# Nanobody variants against prefoldin subunit beta

The target is prefoldin subunit beta from Pyrobaculum neutrophilum.

Target sequence: MAQIPPSLQDLVNRFNQAQAQLQSVLLRKQQYEAELKEVEKALAEIEKLPQDAKIYKSVGNFLIPQTKDAALQELKERKELLELHAKTLTRQESMLREQIDKLRDEINKELGKLRGGAQEAAKGGS

Starting nanobody, numbered sequentially along the chain: DVQLVESGGGLVQPGGSLRLSCAASGFISDIYRMGWFRQAPGKEREFIGSIFIITGIIFYAVSEKGRFTISRDNSKNTLYLQMNSLRPEDTAVYYCAADPLSDSPPDEWYWGQGTLVTVSS

Computed backbone of the complex, before any changes:
Amino acid sequence: MAQIPPSLQDLVNRFNQAQAQLQSVLLRKQQYEAELKEVEKALAEIEKLPQDAKIYKSVGNFLIPQTKDAALQELKERKELLELHAKTLTRQESMLREQIDKLRDEINKELGKLRGGAQEAAKGGS
Amino acid sequence: DVQLVESGGGLVQPGGSLRLSCAASGFISDIYRMGWFRQAPGKEREFIGSIFIITGIIFYAVSEKGRFTISRDNSKNTLYLQMNSLRPEDTAVYYCAADPLSDSPPDEWYWGQGTLVTVSS
């Protein structure tokens, strides 16, 4: 093709932008889901400990002591936050996938017009 | 695949201190927690403690009396075991291990080769 119509170039730009956004959303979602699984395991393990168990949280170069009750409370709150984030990202993923599908269909229609136009030109050129 | 290499073992007098290191390499994103174990001659492998990688939460064995401290340098993917007030009964091969799944039993973890700690006068 000697020249790409501006409308097709716009569709391709929007498609690429939506795909980049989807990749970012999927990475963030994977990170939250990995932390959620770890938090769920930590909760299960802490619940088995005696009330006076020694639990620490490593924050940078510091070890911060926690009681069993404080650790459970913090992790339960963290779990709820992670579940909310993962749910929000799942919705964003669905919206982006739908947008990408619509843009793909529009791009295919524009490409069909270019082939149809080329076919019509070939017939007329006799 | 994760590879674990322990170092820092050796001969130390009773009351002394040692710091063990465990360098992790390979597909480190597959690790959910790392831990220290030890095995004295003729005894079963004993859990010392572990750290969850993302949250940084550290558990010690119920029998642990506070002489050992676990820490991790995330930038170097290195796990440490600081051992203080060492006693002859601490003589053992010390192992670093990594959990590839958050609910895996230790038998399914990645294991290092071990480093020998001998506490003798």

All structures and binding outcomes here are computed by a model, and none is measured.

## CDR2 against the target's helix and strand

The first mutant combines F52Y and I58T and is predicted to bind more weakly than the starting design. In the binder's CDR2, Phe52 rests on the target's helix at Glu38, Lys41 and Ala42, while Ile58 pairs backbones with target strand residue Tyr56 and packs against it. The mutant has no reliable pose, and neither edit can be singled out.

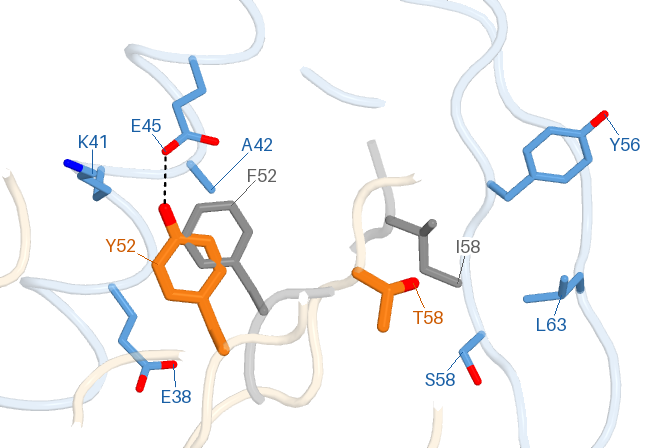
F52Y and I58T near target Glu38, Ala42 and Tyr56, with old side chains gray, new ones orange and target residues blue. These views use one predicted model apiece and draw its polar contacts as dashes; a bond that most other predictions lack is treated as absent in the text.

F52M with I58E is likely a large setback. The pair removes an aromatic ring from beside the helix and puts a charge where a hydrocarbon met target Tyr56. Either could be costly, but the modelled complex is too uncertain to say.

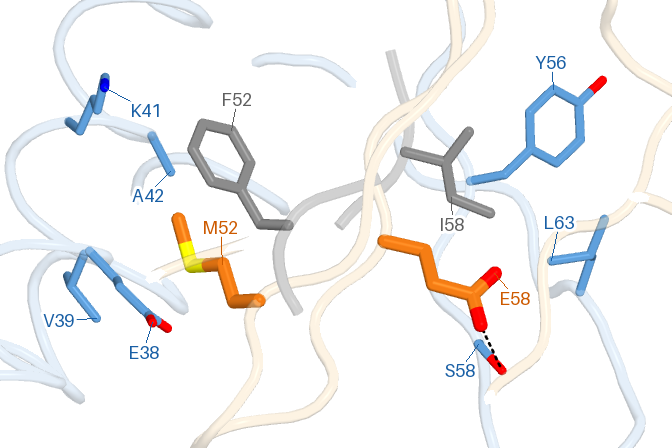
F52M and I58E near target Glu38, Ala42, Tyr56 and Leu63.

I54R is predicted to enhance affinity greatly. Like isoleucine, binder Arg54 lies against target Ala34, Glu35 and Glu38 and makes a backbone hydrogen bond to Glu38. It adds a salt bridge to Glu38, which probably outweighs the loss of binder Ile53's backbone bond to that residue. This mutant becomes the best design so far.

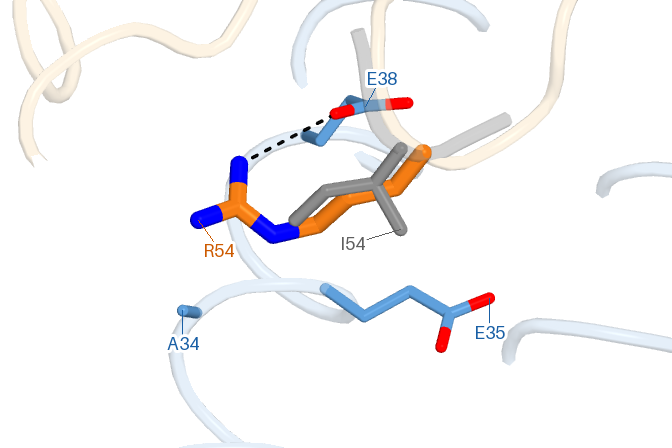
I54R beside target Ala34, Glu35 and Glu38.

For F52Y on this new background, the computed result is much weaker binding. Binder Tyr52 still meets target Glu38, Lys41 and Ala42 but loses the packing that Phe52 now makes on Glu45. The added hydroxyl may be poorly accommodated in these particular surroundings.

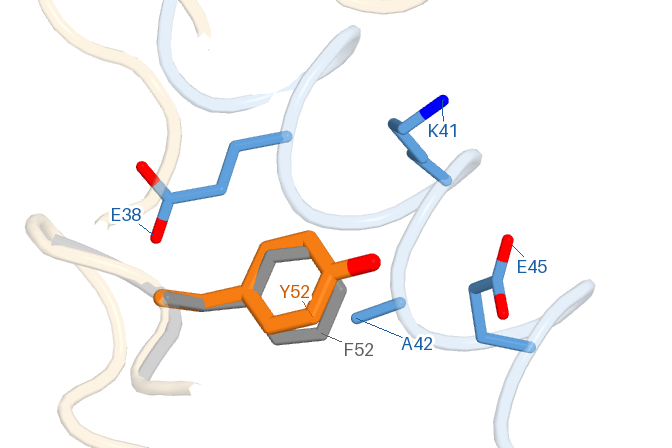
F52Y beside target Glu38, Lys41, Ala42 and Glu45.

If tested, R54N should come out far behind the best design so far. No dependable pose emerges, but short, neutral asparagine cannot replace the salt bridge to target Glu38, which plausibly contributes.

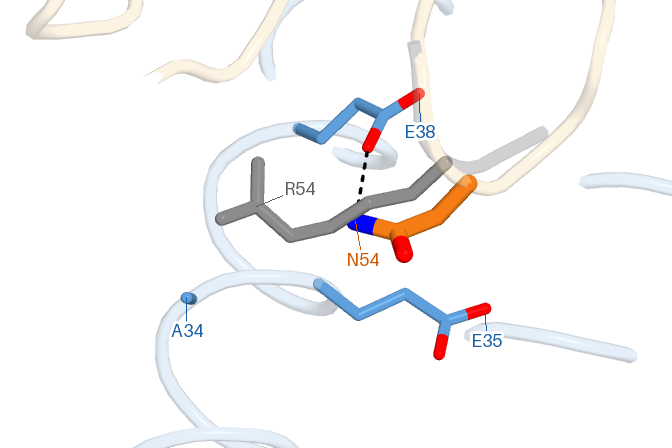
R54N near target Ala34, Glu35 and Glu38.

With I58V, predicted binding appears greatly diminished. Binder Val58 keeps the backbone bond to target Tyr56 but stops packing on it. Elsewhere, binder Val62 leaves target Pro50 and binder Thr55 settles against target Glu38, suggesting that a slightly smaller side chain shifts how the nanobody sits.

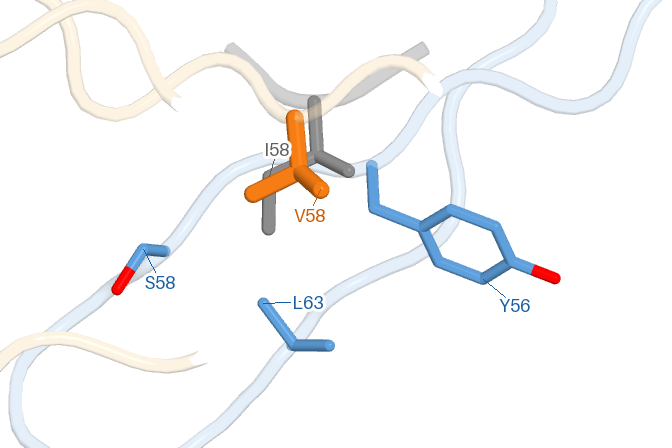
I58V near target Tyr56, Ser58 and Leu63.

The mutant carrying I58M and F59R is modelled as a much weaker binder. Binder Phe59 lies on target Glu45, Ile46 and Leu49, a largely nonpolar patch that may suit arginine poorly. Without a trustworthy pose, that effect cannot be separated from placing flexible methionine by the strand.

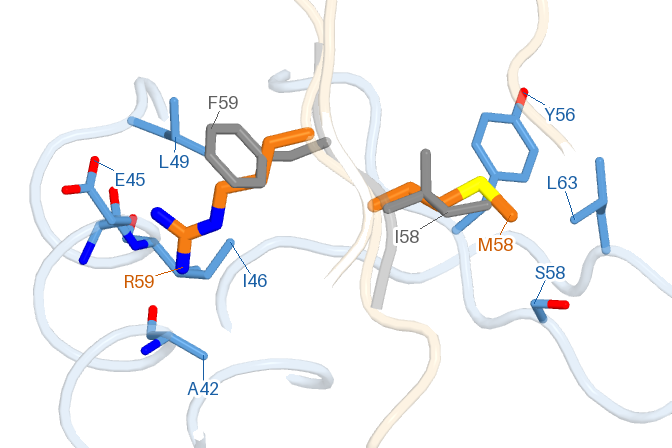
I58M and F59R laid onto the earlier design's pose, near target Glu45, Ile46, Leu49 and Tyr56.

## The loops around the target's helix

Y32F with F52V is likely a major step back. Binder Tyr32, in CDR1, contacts target Glu38 and Lys41, as does binder Phe52. One edit removes a hydroxyl and the other a broad ring, so the helix may be less well covered, although the new contacts cannot be placed reliably.

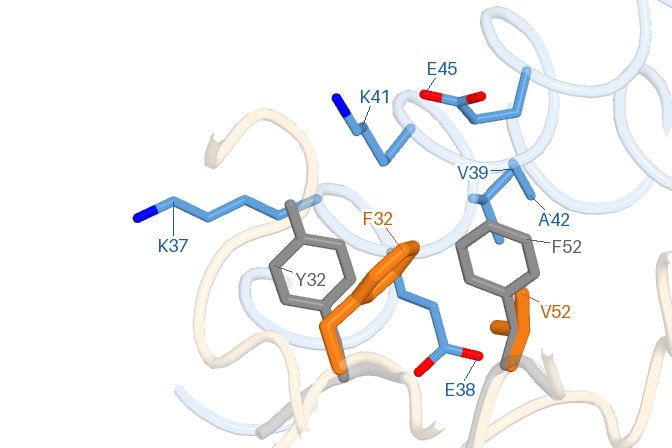
Y32F and F52V laid onto the earlier design's pose, near target Glu38, Lys41, Ala42 and Glu45.

Together, R54M and F59H are predicted to reduce affinity sharply. Binder Met54 preserves the packing and backbone bond but lacks the salt bridge to target Glu38. Binder His59 retains target Ile46 and Leu49 but loses Glu45. Either loss may matter, and a new contact from binder Tyr32 to target Lys37 apparently does not compensate.

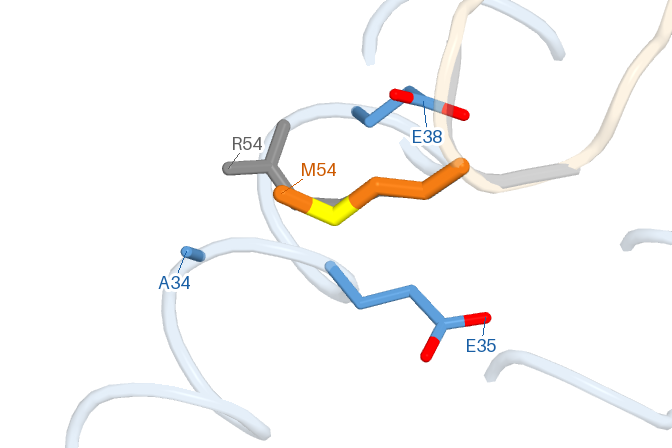
R54M beside target Ala34, Glu35 and Glu38.

For R33W with I53F, the calculation gives far weaker binding. Binder Arg33 forms a salt bridge with target Glu45, despite the like charge of target Lys41 nearby, while binder Ile53 only grazes target Glu38. Losing the bridge or adding bulky rings could be responsible, but the pose is unresolved.

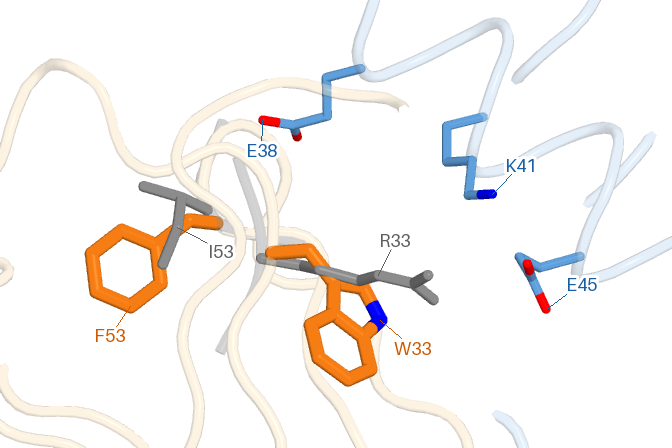
R33W and I53F laid onto the earlier design's pose, near target Glu38, Lys41 and Glu45.

F52V with S102V should fall far behind the best design so far. Binder Ser102, in CDR3, hardly reaches target Lys37, whereas binder Phe52 packs broadly on the helix. Both Val52 mutants lack a convincing pose, which hints that the ring matters, though neither isolates that edit.

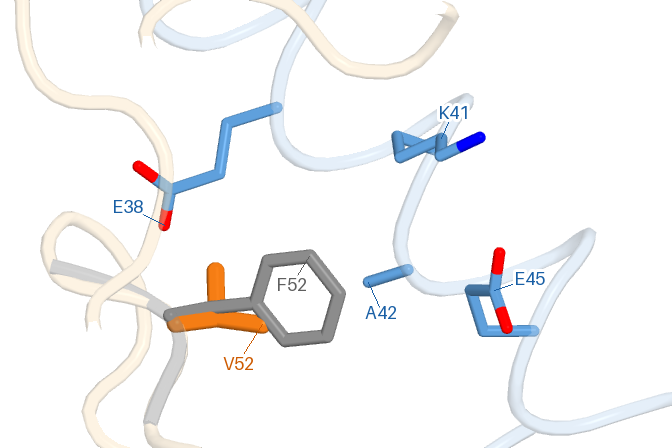
F52V laid onto the earlier design's pose, near target Glu38, Lys41, Ala42 and Glu45.

## The strand edge and CDR3

With G56K and P100L, modelled binding appears enhanced. Binder Lys56 keeps glycine's backbone bond to target Ser58 and adds packing there. Binder Leu100 brushes target Lys41, where proline had no lasting contact. Binder Ile53 regains its bond to target Glu38, and binder Thr55 and Phe59 gain packing on target Glu38 and Ile55, respectively.

Meanwhile, binder Phe52 stops packing on target Lys41, and binder Ile58 on target Tyr56, so those contacts seem dispensable here. The credit cannot be divided between the edits, and both are carried forward.

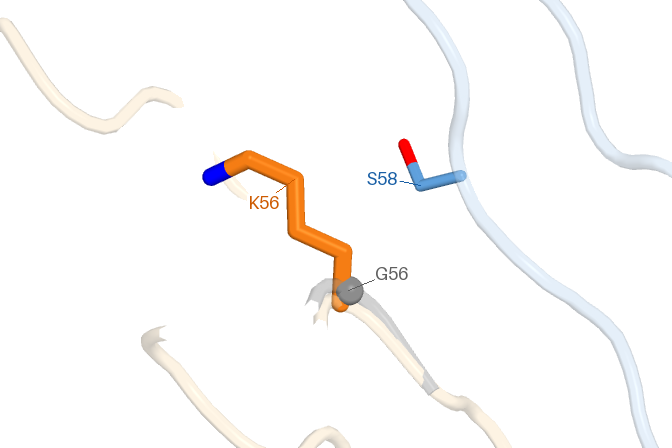
G56K beside target Ser58.

Built from that design, the mutant with I58W and D107R is predicted to be the weaker binder. Binder Trp58 keeps the backbone bond to target Tyr56 and reaches Ser58 and Leu63, but binder Val62 loses target Pro50. Replacing binder Asp107 removes a like charge near target Glu45, though the arginine finds no stable partner. These mostly favorable-looking changes do not readily explain the decline.

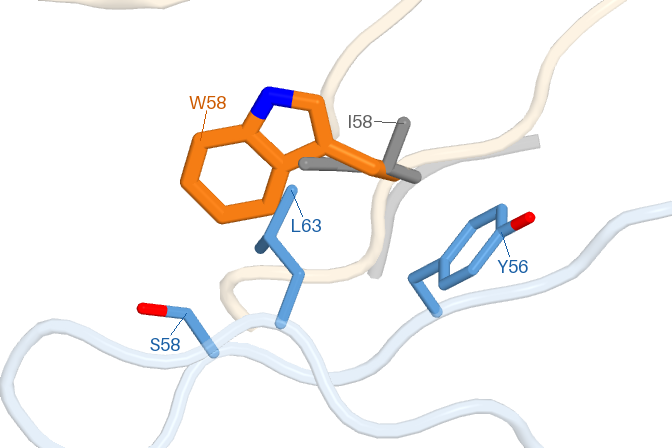
I58W beside target Tyr56, Ser58 and Leu63.

F52Y with D99R is likely an improvement. Binder Tyr52 keeps its predecessor's packing, extends to target Ile46 and hydrogen bonds to target Glu45. Binder Tyr32 also gains packing and a hydrogen bond on Glu45, which binder Arg99 just skims. Asp99 made no steady contact.

F52Y alone was strongly unfavorable earlier, so its effect seems to depend on context. Perhaps the altered CDR3 lets the hydroxyl reach the target's carboxylate. Both edits join the best design so far.

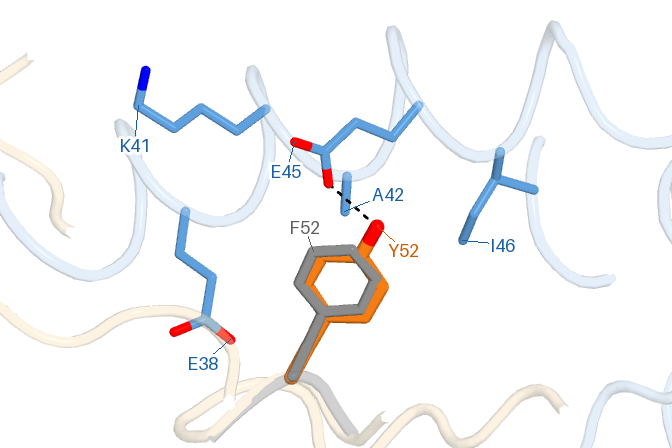
F52Y near target Glu38, Ala42, Glu45 and Ile46.

R99P is predicted to leave affinity about the same and is not kept. Binder Pro99 gives up the faint contact with target Glu45, and binder Phe59 loses target Ile55. The preceding gain therefore seems not to require arginine itself, though removing the aspartate may have mattered.

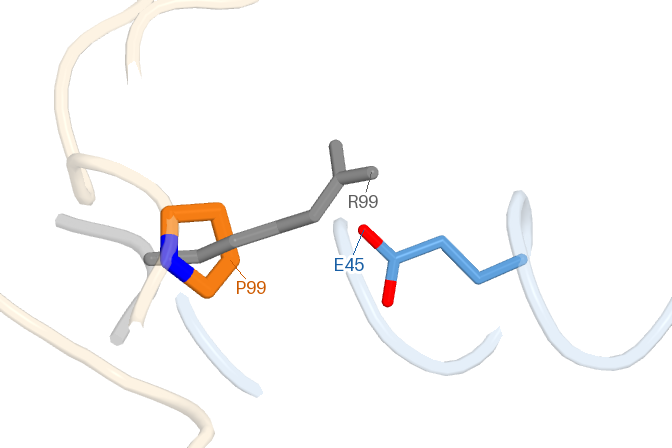
R99P near target Glu45.

For K56G with R99G, computed binding is weaker. Binder Gly56 keeps the backbone bond to target Ser58 but loses the packing, and binder Gly99 makes no steady contact. Binder Asp103 gains a backbone bond to target Lys41, while binder Asp107 approaches the like-charged target Glu45. Lost packing or a looser CDR3 could each account for the result.

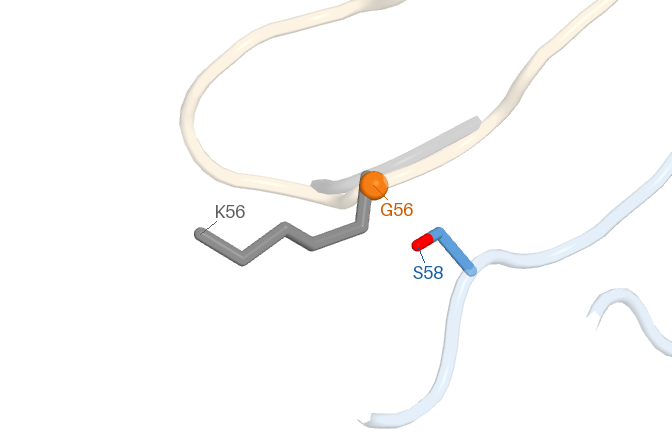
K56G beside target Ser58.

## The helix's acidic patch and the CDR1 rim

R54Y with L100N is expected to trail the best design so far. Binder Tyr54 maintains the packing and backbone bond without the salt bridge to target Glu38, and binder Asn100 loses leucine's light touch on target Lys41. The edits are not separated, but the result fits a preference for positive charge at binder position 54.

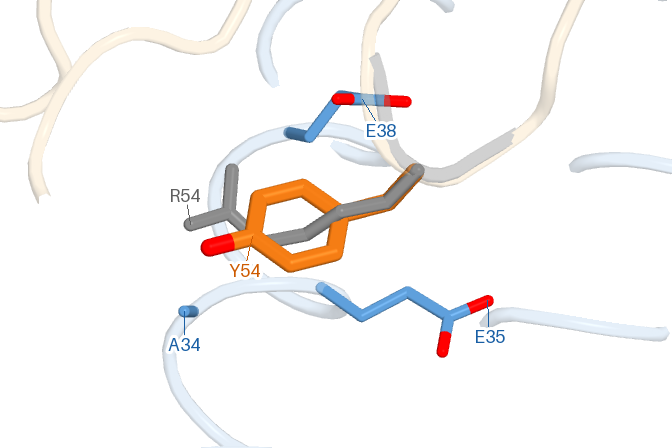
R54Y beside target Ala34, Glu35 and Glu38.

With D30S, predicted binding appears essentially unaffected, and the edit is not kept. Neither side chain at this CDR1 position steadily contacts the target. Binder Tyr52 loses its packing on target Glu45 at little apparent cost.

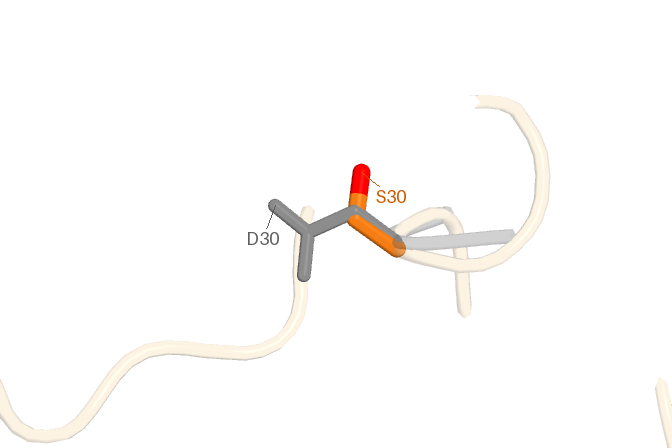
D30S, with no target residue close enough to be drawn.

## The whole interface

The best design overall carries F52Y, I54R, G56K, D99R and P100L. It is predicted to bind far better than the start, with a confidently modelled interface.

Final sequence: DVQLVESGGGLVQPGGSLRLSCAASGFISDIYRMGWFRQAPGKEREFIGSIYIRTKIIFYAVSEKGRFTISRDNSKNTLYLQMNSLRPEDTAVYYCAARLLSDSPPDEWYWGQGTLVTVSS

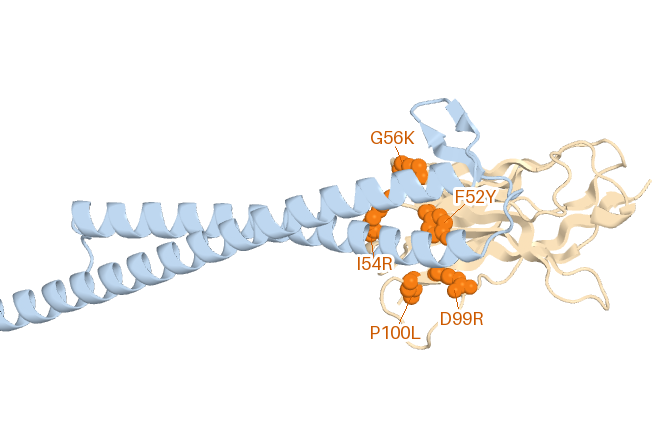
The final complex, with the target pale blue, the binder pale orange and side chains that differ from the start as orange spheres.

On the target's helix, the predictions favor charged and hydrogen-bonding partners for the glutamates. The clearest case is binder Arg54 at target Glu38, supported by hydrogen bonds from binder Ile53 and Thr55. Target Glu45 takes a salt bridge from binder Arg33 and hydrogen bonds from binder Tyr32 and Tyr52. Binder position 52 appears to need an aromatic ring, with tyrosine favored only in a setting where it bonds to Glu45.

Along the strand, the predictions favor backbone pairing of binder Lys56, Ile58 and Tyr60 with target Ser58, Tyr56 and Lys54, respectively. Beside them, binder Phe59 covers the nonpolar target residues Ile46, Leu49 and Ile55.

In the binder, the predictions argue against neutral residues at 54 and valine at 58. Less directly, through paired edits, they disfavor other replacements of Ile58, nonaromatic residues at 52, polar residues at 59, glycine at 56 and loss of Arg33.